The target was a CopG family transcriptional regulator from Frankiaceae, and the sequence used may represent a single domain of that protein. The binder was a nanobody (VHH).

Target sequence: MAVQTEIPRERVSYYLSKPIIDAVERLTLELSLELGKRVTKADVVDGLLTLGLDQRAKLVREIRKSKGL

Starting nanobody: QVQLQESGGGLVQAGGSLRLSCAGSGRLSDMDLIAWFRQAPGKEREFVSSIVVSKDTTVYRDSVKGRFTIARDNAANAVYLQMNSLKPEDTAVYYCAAYYESLDRHYWGQGTQVTVSS

In silico complex, binder last:
């Protein structure tokens, strides 16, 4: 029996830049079309964060750039 | 329900141009997203370009940026893909697709062949 039940999710809130918000909304539509199944904004955010969590050095560089460091 | 039909494919030399058209039997302005995908023989179907209808914003895969342009024509109920500076790597069947989010409806055309000779 596959353990296919969704991992529990909790509501949290962050202030994000407008370009990121727009990209998540766009990707939700694009991936829903491409995969032939409804994709939610939560699916997109979880997926993007999963891909990015192992990228420490790149994340440090991005944050330095955004803070002018 | 909504049917999509691509046209405008063909054989073209590298560096040439083609314009693909996608006509719909239903109103394309009612869709949330309209997109072009392509599939070369033996490869997975890949995203080429999209337009978010409500915002009229466009996105392109990196390898086609600056060469391809997606545009809508509401009066003609059509979407176009202008393809300039074509390369042999662009050879594929090109598909028009549309997504209607509220009903989770996916519409795909039959595809049109684009062949770019070197």
């Amino acid at each position: 029996m596959a353990v296919q039940t969704e991992i529990p999710r909790e509501r949290v809130s962050y202030y994000l830049s407008k370009p990121i918000i727009d990209a998540v909304e766009r990707l939700t539509l694009e991936l829903s079309l491409e995969l032939g199944k409804r994709v939610t904004k939560a699916d997109v955010v979880d997926g993007l964060l999963t891909l990015g969590l192992d990228q420490r050095a790149k994340l440090v560089r991005e944050i330095r750039k955004s803070k002018g460091l | 329900q909504v049917q999509l039909q691509e046209s405008g494919g063909g054989l073209v030399q590298a560096g040439g141009s083609l314009r693909l058209s996608c006509a719909g039997s239903g109103r394309l302005s009612d869709m949330d997203l309209i997109a072009w995908f392509r599939q070369a023989p033996g490869k997975e179907r890949e995203f080429v370009s999209s337009i978010v209808v409500s915002k009229d914003t466009t996105v392109y895969r990196d390898s086609v940026k600056g060469r391809f342009t997606i545009a809508r024509d509401n009066a003609a109920n059509a979407v176009y893909l202008q393809m300039n500076s074509l390369k042999p790597e662009d050879t594929a069947v090109y598909y028009c697709a549309a997504y209607y989010e509220s009903l989770d409806r996916h519409y795909w055309g039959q595809g049109t062949q684009v062949t770019v000779s070197s």

The site was a helical stretch of the target, from K18 to E34, together with G36, K37 and R38 in the following loop. Its hydrophobic side chains, L29 and L33, lay among charged ones, including D22, E25, R26 and E30. The nanobody met this surface with all three CDR loops and with framework residues F37, F47 and W108. Residues are numbered sequentially along each chain, not by an antibody scheme, and both chains have a leucine at position 33.

Each step made one change to the reference, meaning the best design up to that point, which was initially the starting nanobody. All structures and outcomes here were computed, and none was measured at the bench.

## Step 1: L33M

The change L33M, in CDR1 of the binder, was predicted to weaken binding. The original leucine packed against target L29 and E30. With methionine, the complex could not be modelled reliably, so the new contacts were unknown. Methionine is also hydrophobic, but it is unbranched and more flexible, which suggested that shape mattered here as well as nonpolar character. Leucine was retained.

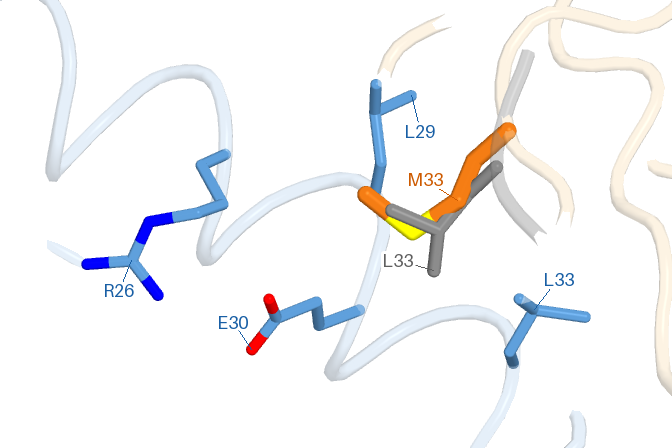
Binder change L33M near target R26, L29, E30 and L33, with the old side chain in gray, the new one in orange and the target's residues in blue. Each close-up shows one of several predicted models, with close polar atoms joined by dashes; the discussion ignores those that don't recur across predictions.

## Step 2: Y99W

Y99W, in CDR3, was strongly disfavored by the calculation. Binder Y99 lay against target L29, S32 and L33, covering the hydrophobic part of the helix. The tryptophan variant yielded no trustworthy arrangement of the two proteins. Its larger fused ring may have been unable to reproduce the fit of tyrosine, and the reference stayed as it was.

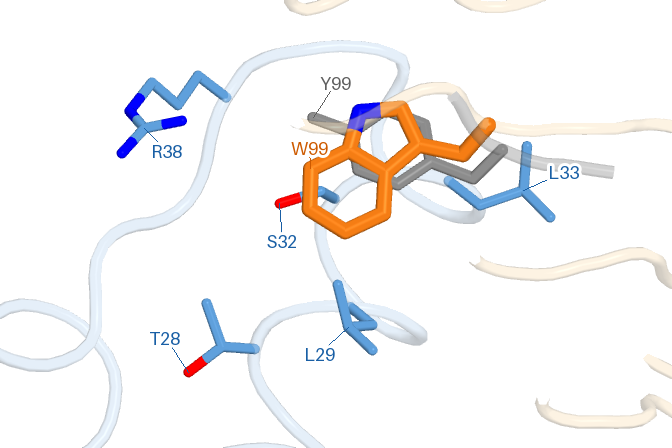
Binder change Y99W, shown with target T28, L29, S32, L33 and R38.

## Step 3: V59H

Replacing V59 in CDR2 with histidine was predicted to strengthen binding. Valine had only packed against target R26, whereas histidine kept that packing and also formed a hydrogen bond to the same residue. An unprotonated ring nitrogen of histidine can accept a hydrogen bond from arginine, which a valine side chain cannot do, and this probably explained the gain. The V59H design became the reference.

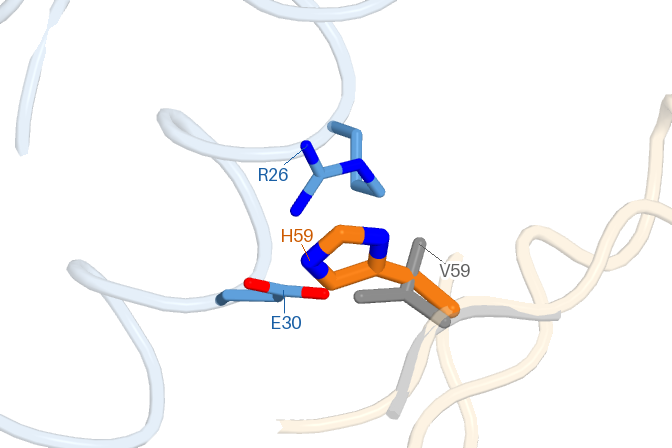
Binder change V59H beside target R26 and E30.

## Step 4: Y99G

In silico, the CDR3 change Y99G underperformed the reference by a wide margin. Glycine removed the entire side chain that had covered target L29, S32 and L33, and no dependable model of the complex emerged. Lost packing and a more flexible loop were both plausible causes. Since tryptophan had also fared badly, the position appeared to need a particular fit, and tyrosine remained.

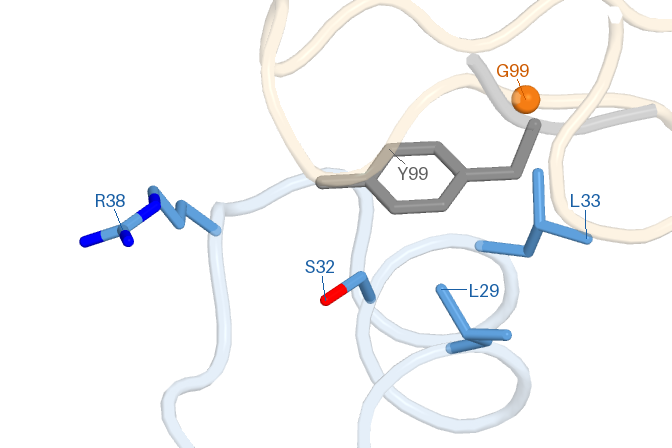
Binder change Y99G, with target L29, S32, L33 and R38 drawn.

## Step 5: S102D

S102D, also in CDR3, was computed to be about neutral. Serine only grazed target R38, and aspartate did the same. Although a carboxylate can pair with arginine, no salt bridge appeared in the model. Opposite charges evidently offered little when the side chains hardly met, and the change was not carried forward.

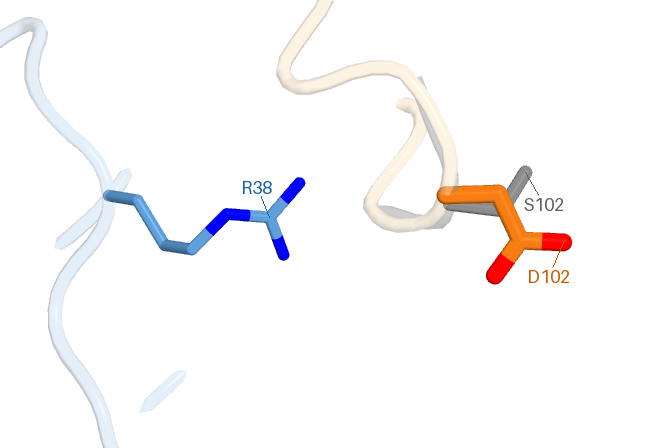
Binder change S102D in relation to target R38.

## Step 6: D32I

The calculation strongly disfavored D32I in CDR1. The binder's aspartate had packed against target L29, so a hydrophobic replacement might have seemed a natural partner. Yet the isoleucine variant could not be placed on the target with confidence. Aspartate may have supported the shape of the loop in a way that a bulkier, nonpolar side chain could not. The reference kept D32.

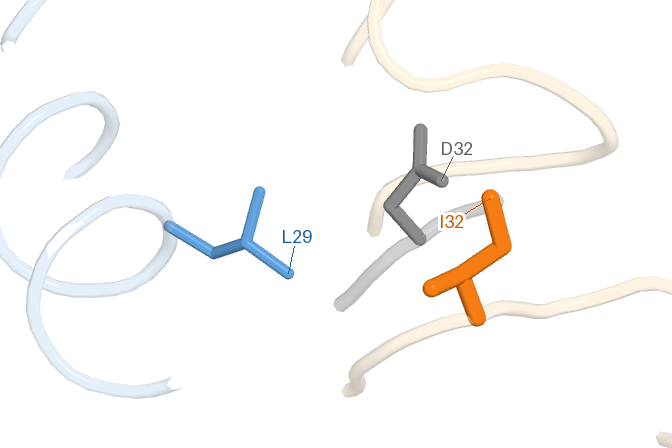
Binder change D32I next to target L29.

## Step 7: D32N

At the same position, D32N left predicted binding essentially unchanged. Asparagine packed against target L29 as aspartate had. The two residues are similar in size and shape, and both are polar, but asparagine is uncharged. The negative charge therefore seemed dispensable as long as the side chain stayed small and polar. With no clear gain, the reference was unaltered.

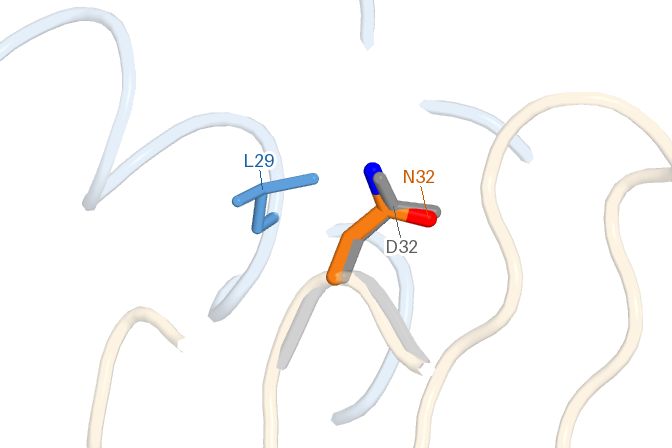
Binder change D32N next to target L29.

## Step 8: Y99E

Y99E was computed to be highly unfavorable. Glutamate still touched target L29 and L33, and it formed a hydrogen bond to target S32, against which tyrosine had packed. Elsewhere in CDR3, binder E101 lost its backbone hydrogen bond to target R38. Binder H106 gave up its bond to the backbone of target S32, instead bonding to that residue's side chain and packing against it.

The new hydrogen bonds apparently did not compensate for placing a charge against two leucines and disturbing the loop. Tyrosine stayed, its ring seeming to suit this patch better than a larger, absent or acidic side chain.

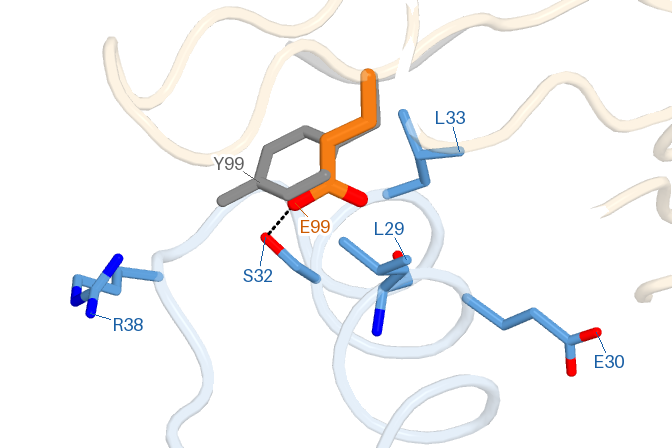
Binder change Y99E among target L29, E30, S32, L33 and R38.

## Step 9: D104N

The CDR3 change D104N made no appreciable difference in silico. Both aspartate and asparagine packed against target R38. The aspartate had not formed a salt bridge with that arginine, which may explain why removing its charge mattered so little. D104 was left in place.

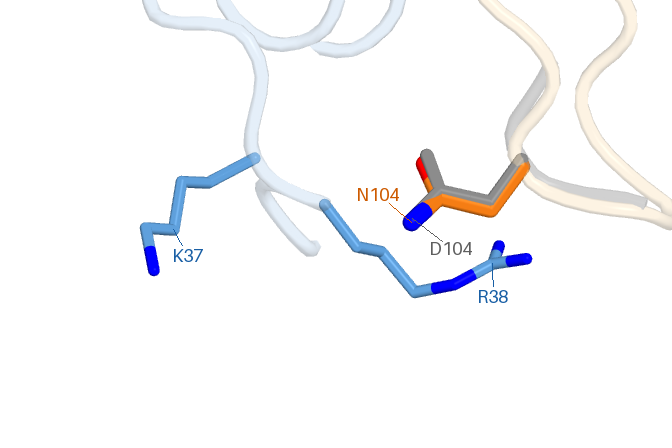
Binder change D104N, shown with target K37 and R38.

## Step 10: L33F

Substituting phenylalanine for binder L33 (L33F) was predicted to weaken binding severely. Leucine had fitted against target L29 and E30, but the variant gave no credible binding geometry. A broad, rigid ring may have been too much for a space suited to leucine. As with methionine, being hydrophobic was not sufficient, and the change was discarded.

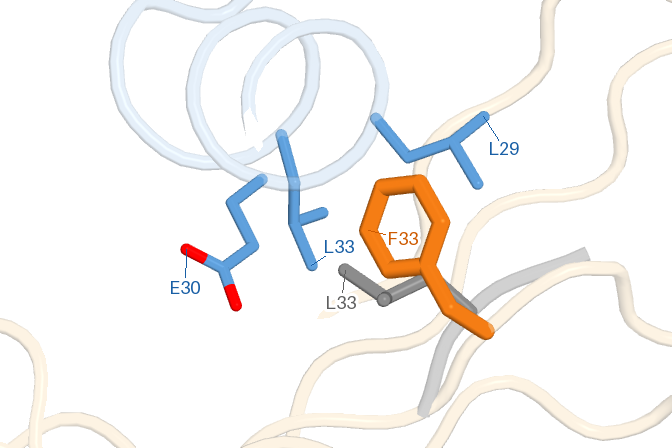
Binder change L33F, with the variant laid onto the earlier design's pose beside target L29, E30 and L33.

## Step 11: L33H

L33H fell far short of the reference in silico. Histidine brought a flat, polar ring to the binder position that had packed against target L29 and E30, and the placement of the nanobody again became too uncertain to interpret. Together, the three replacements suggested a preference for the compact, branched shape of leucine, with rings tolerated least. Leucine was kept.

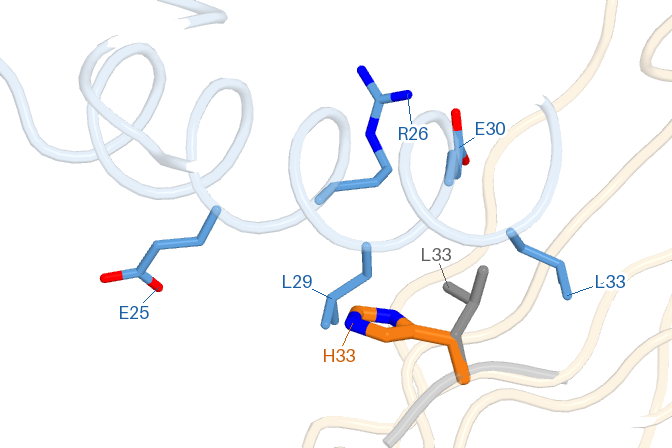
Binder change L33H, with the variant laid onto the earlier design's pose near target E25, R26, L29, E30 and L33.

## Step 12: H59R

The CDR2 change H59R was disfavored by the calculation. Arginine continued to pack against target R26 and gained a salt bridge with target E30. However, it lost the hydrogen bond that histidine had made to R26 and brought a positive charge close to that positively charged residue. These costs seemed to outweigh the salt bridge, showing why a new charge has to be judged against all its neighbors. H59 remained.

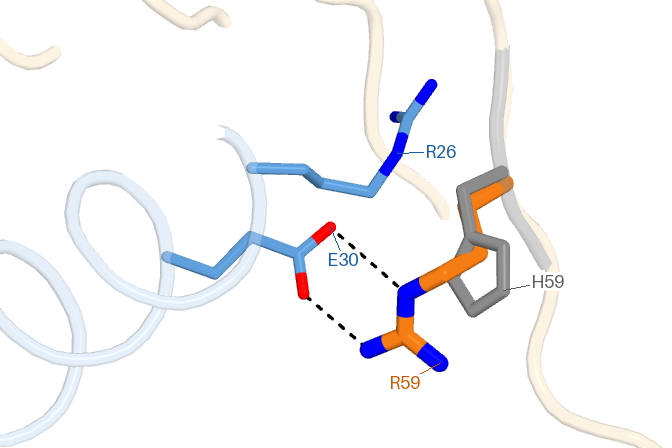
Binder change H59R alongside target R26 and E30.

## Step 13: D32L

D32L, in CDR1, was predicted to weaken binding greatly. Leucine packed against target L29 as aspartate had, but the contacts of CDR3 shifted. Binder E101 lost both its packing against target L29 and its backbone hydrogen bond to target R38. Binder D104 also lost contact with R38, while binder L103 came to lie against it.

A contact preserved at the changed position could thus coexist with losses in another loop. With the isoleucine and asparagine results, this suggested that position 32 needed a small polar residue, perhaps to keep the loops in register. The reference did not change.

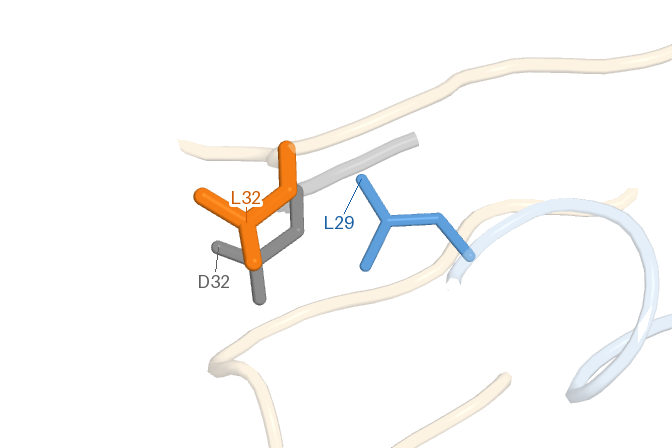
Binder change D32L against target L29.

## Step 14: V52E

The variant with V52E in CDR2 performed about as well as the reference in silico. Glutamate kept valine's packing against target R26 and also reached target L29, while binder D104 gained a hydrogen bond to the backbone of target R38. No salt bridge formed with R26. The contacts did not explain why these additions brought no benefit, and valine was retained.

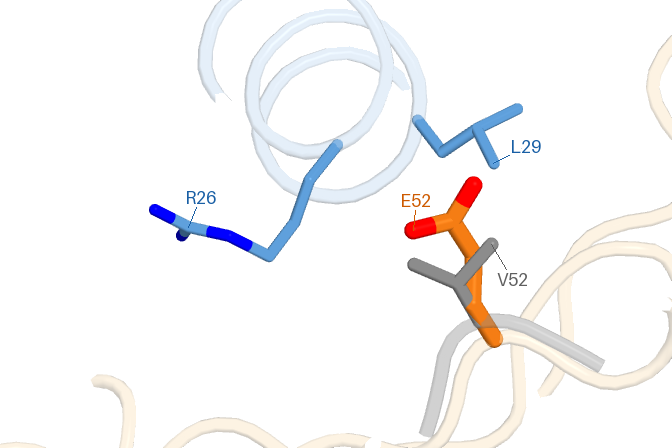
Binder change V52E, with target R26 and L29 drawn.

## Step 15: H106R

H106R, in CDR3, was computed to be favorable. Histidine had formed a hydrogen bond to the backbone of target S32 and packed against target L33 and G36. Arginine preserved all of this, and added packing against target K37 and a hydrogen bond to its backbone.

Arginine is long and carries several hydrogen bond donors, so it is well suited to the backbone carbonyls exposed where a helix gives way to a loop. That reach probably accounted for the improvement, despite the positive charge of K37. This design, which also carried H59, became the reference.

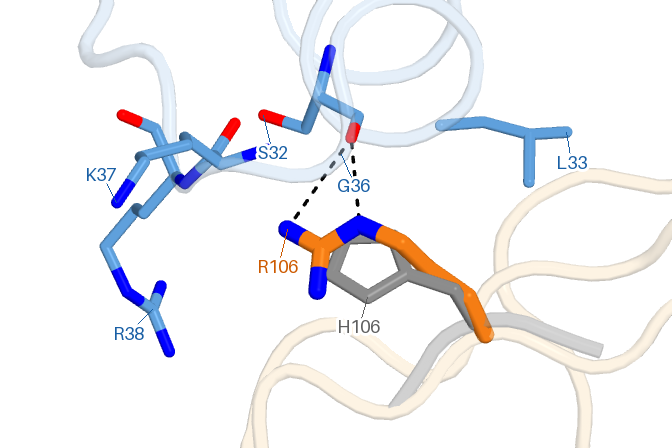
Binder change H106R, shown with target S32, L33, G36, K37 and R38.

## Step 16: A97V

A97V, at the base of CDR3, underperformed badly in silico. Alanine and valine both packed against target L33, so the contacts alone did not account for the result. That leucine was already surrounded by binder F37, Y99, R106 and W108, and there may have been no room for two extra methyl groups. Alanine was kept.

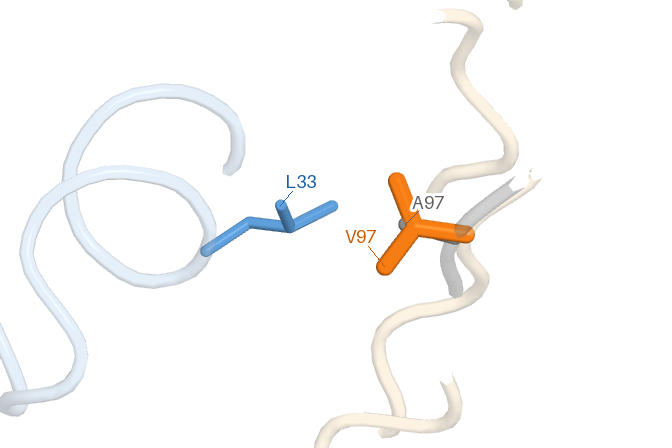
Binder change A97V against target L33.

## What the target wants from a binder

The best design carried V59H and H106R. It far outperformed the starting nanobody in silico, although its interface was predicted with only moderate confidence.

Final nanobody: QVQLQESGGGLVQAGGSLRLSCAGSGRLSDMDLIAWFRQAPGKEREFVSSIVVSKDTTHYRDSVKGRFTIARDNAANAVYLQMNSLKPEDTAVYYCAAYYESLDRRYWGQGTQVTVSS

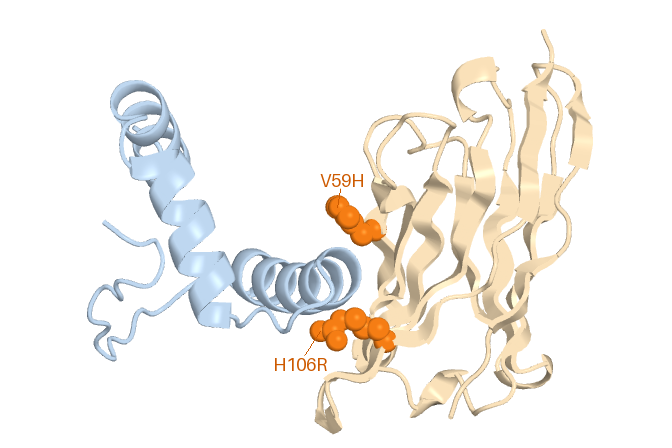
The whole final complex, with the target in pale blue, the binder in pale orange and the side chains that differ from the start as orange spheres.

The predictions favored a close fit around target L29 and L33, provided by leucine at binder position 33, tyrosine at 99 and alanine at 97, with a small polar aspartate or asparagine at 32. Binder F37, F47 and W108 added packing, S50 formed a hydrogen bond to target E30, K55 made salt bridges with target D22 and E25, and E101 made a backbone hydrogen bond to target R38. These six positions were never varied, so their preferences remained unknown.

Around that center, the calculations favored side chains that kept existing contacts while adding a hydrogen bond: histidine at binder position 59 for target R26, and arginine at 106 for the backbone of target S32 and K37. The charge changes tried at binder positions 52, 102 and 104 made little difference. The predictions argued against rings or methionine at binder position 33, replacing Y99, enlarging A97, putting bulky hydrophobic residues at 32, and placing a positive charge at 59 beside target R26.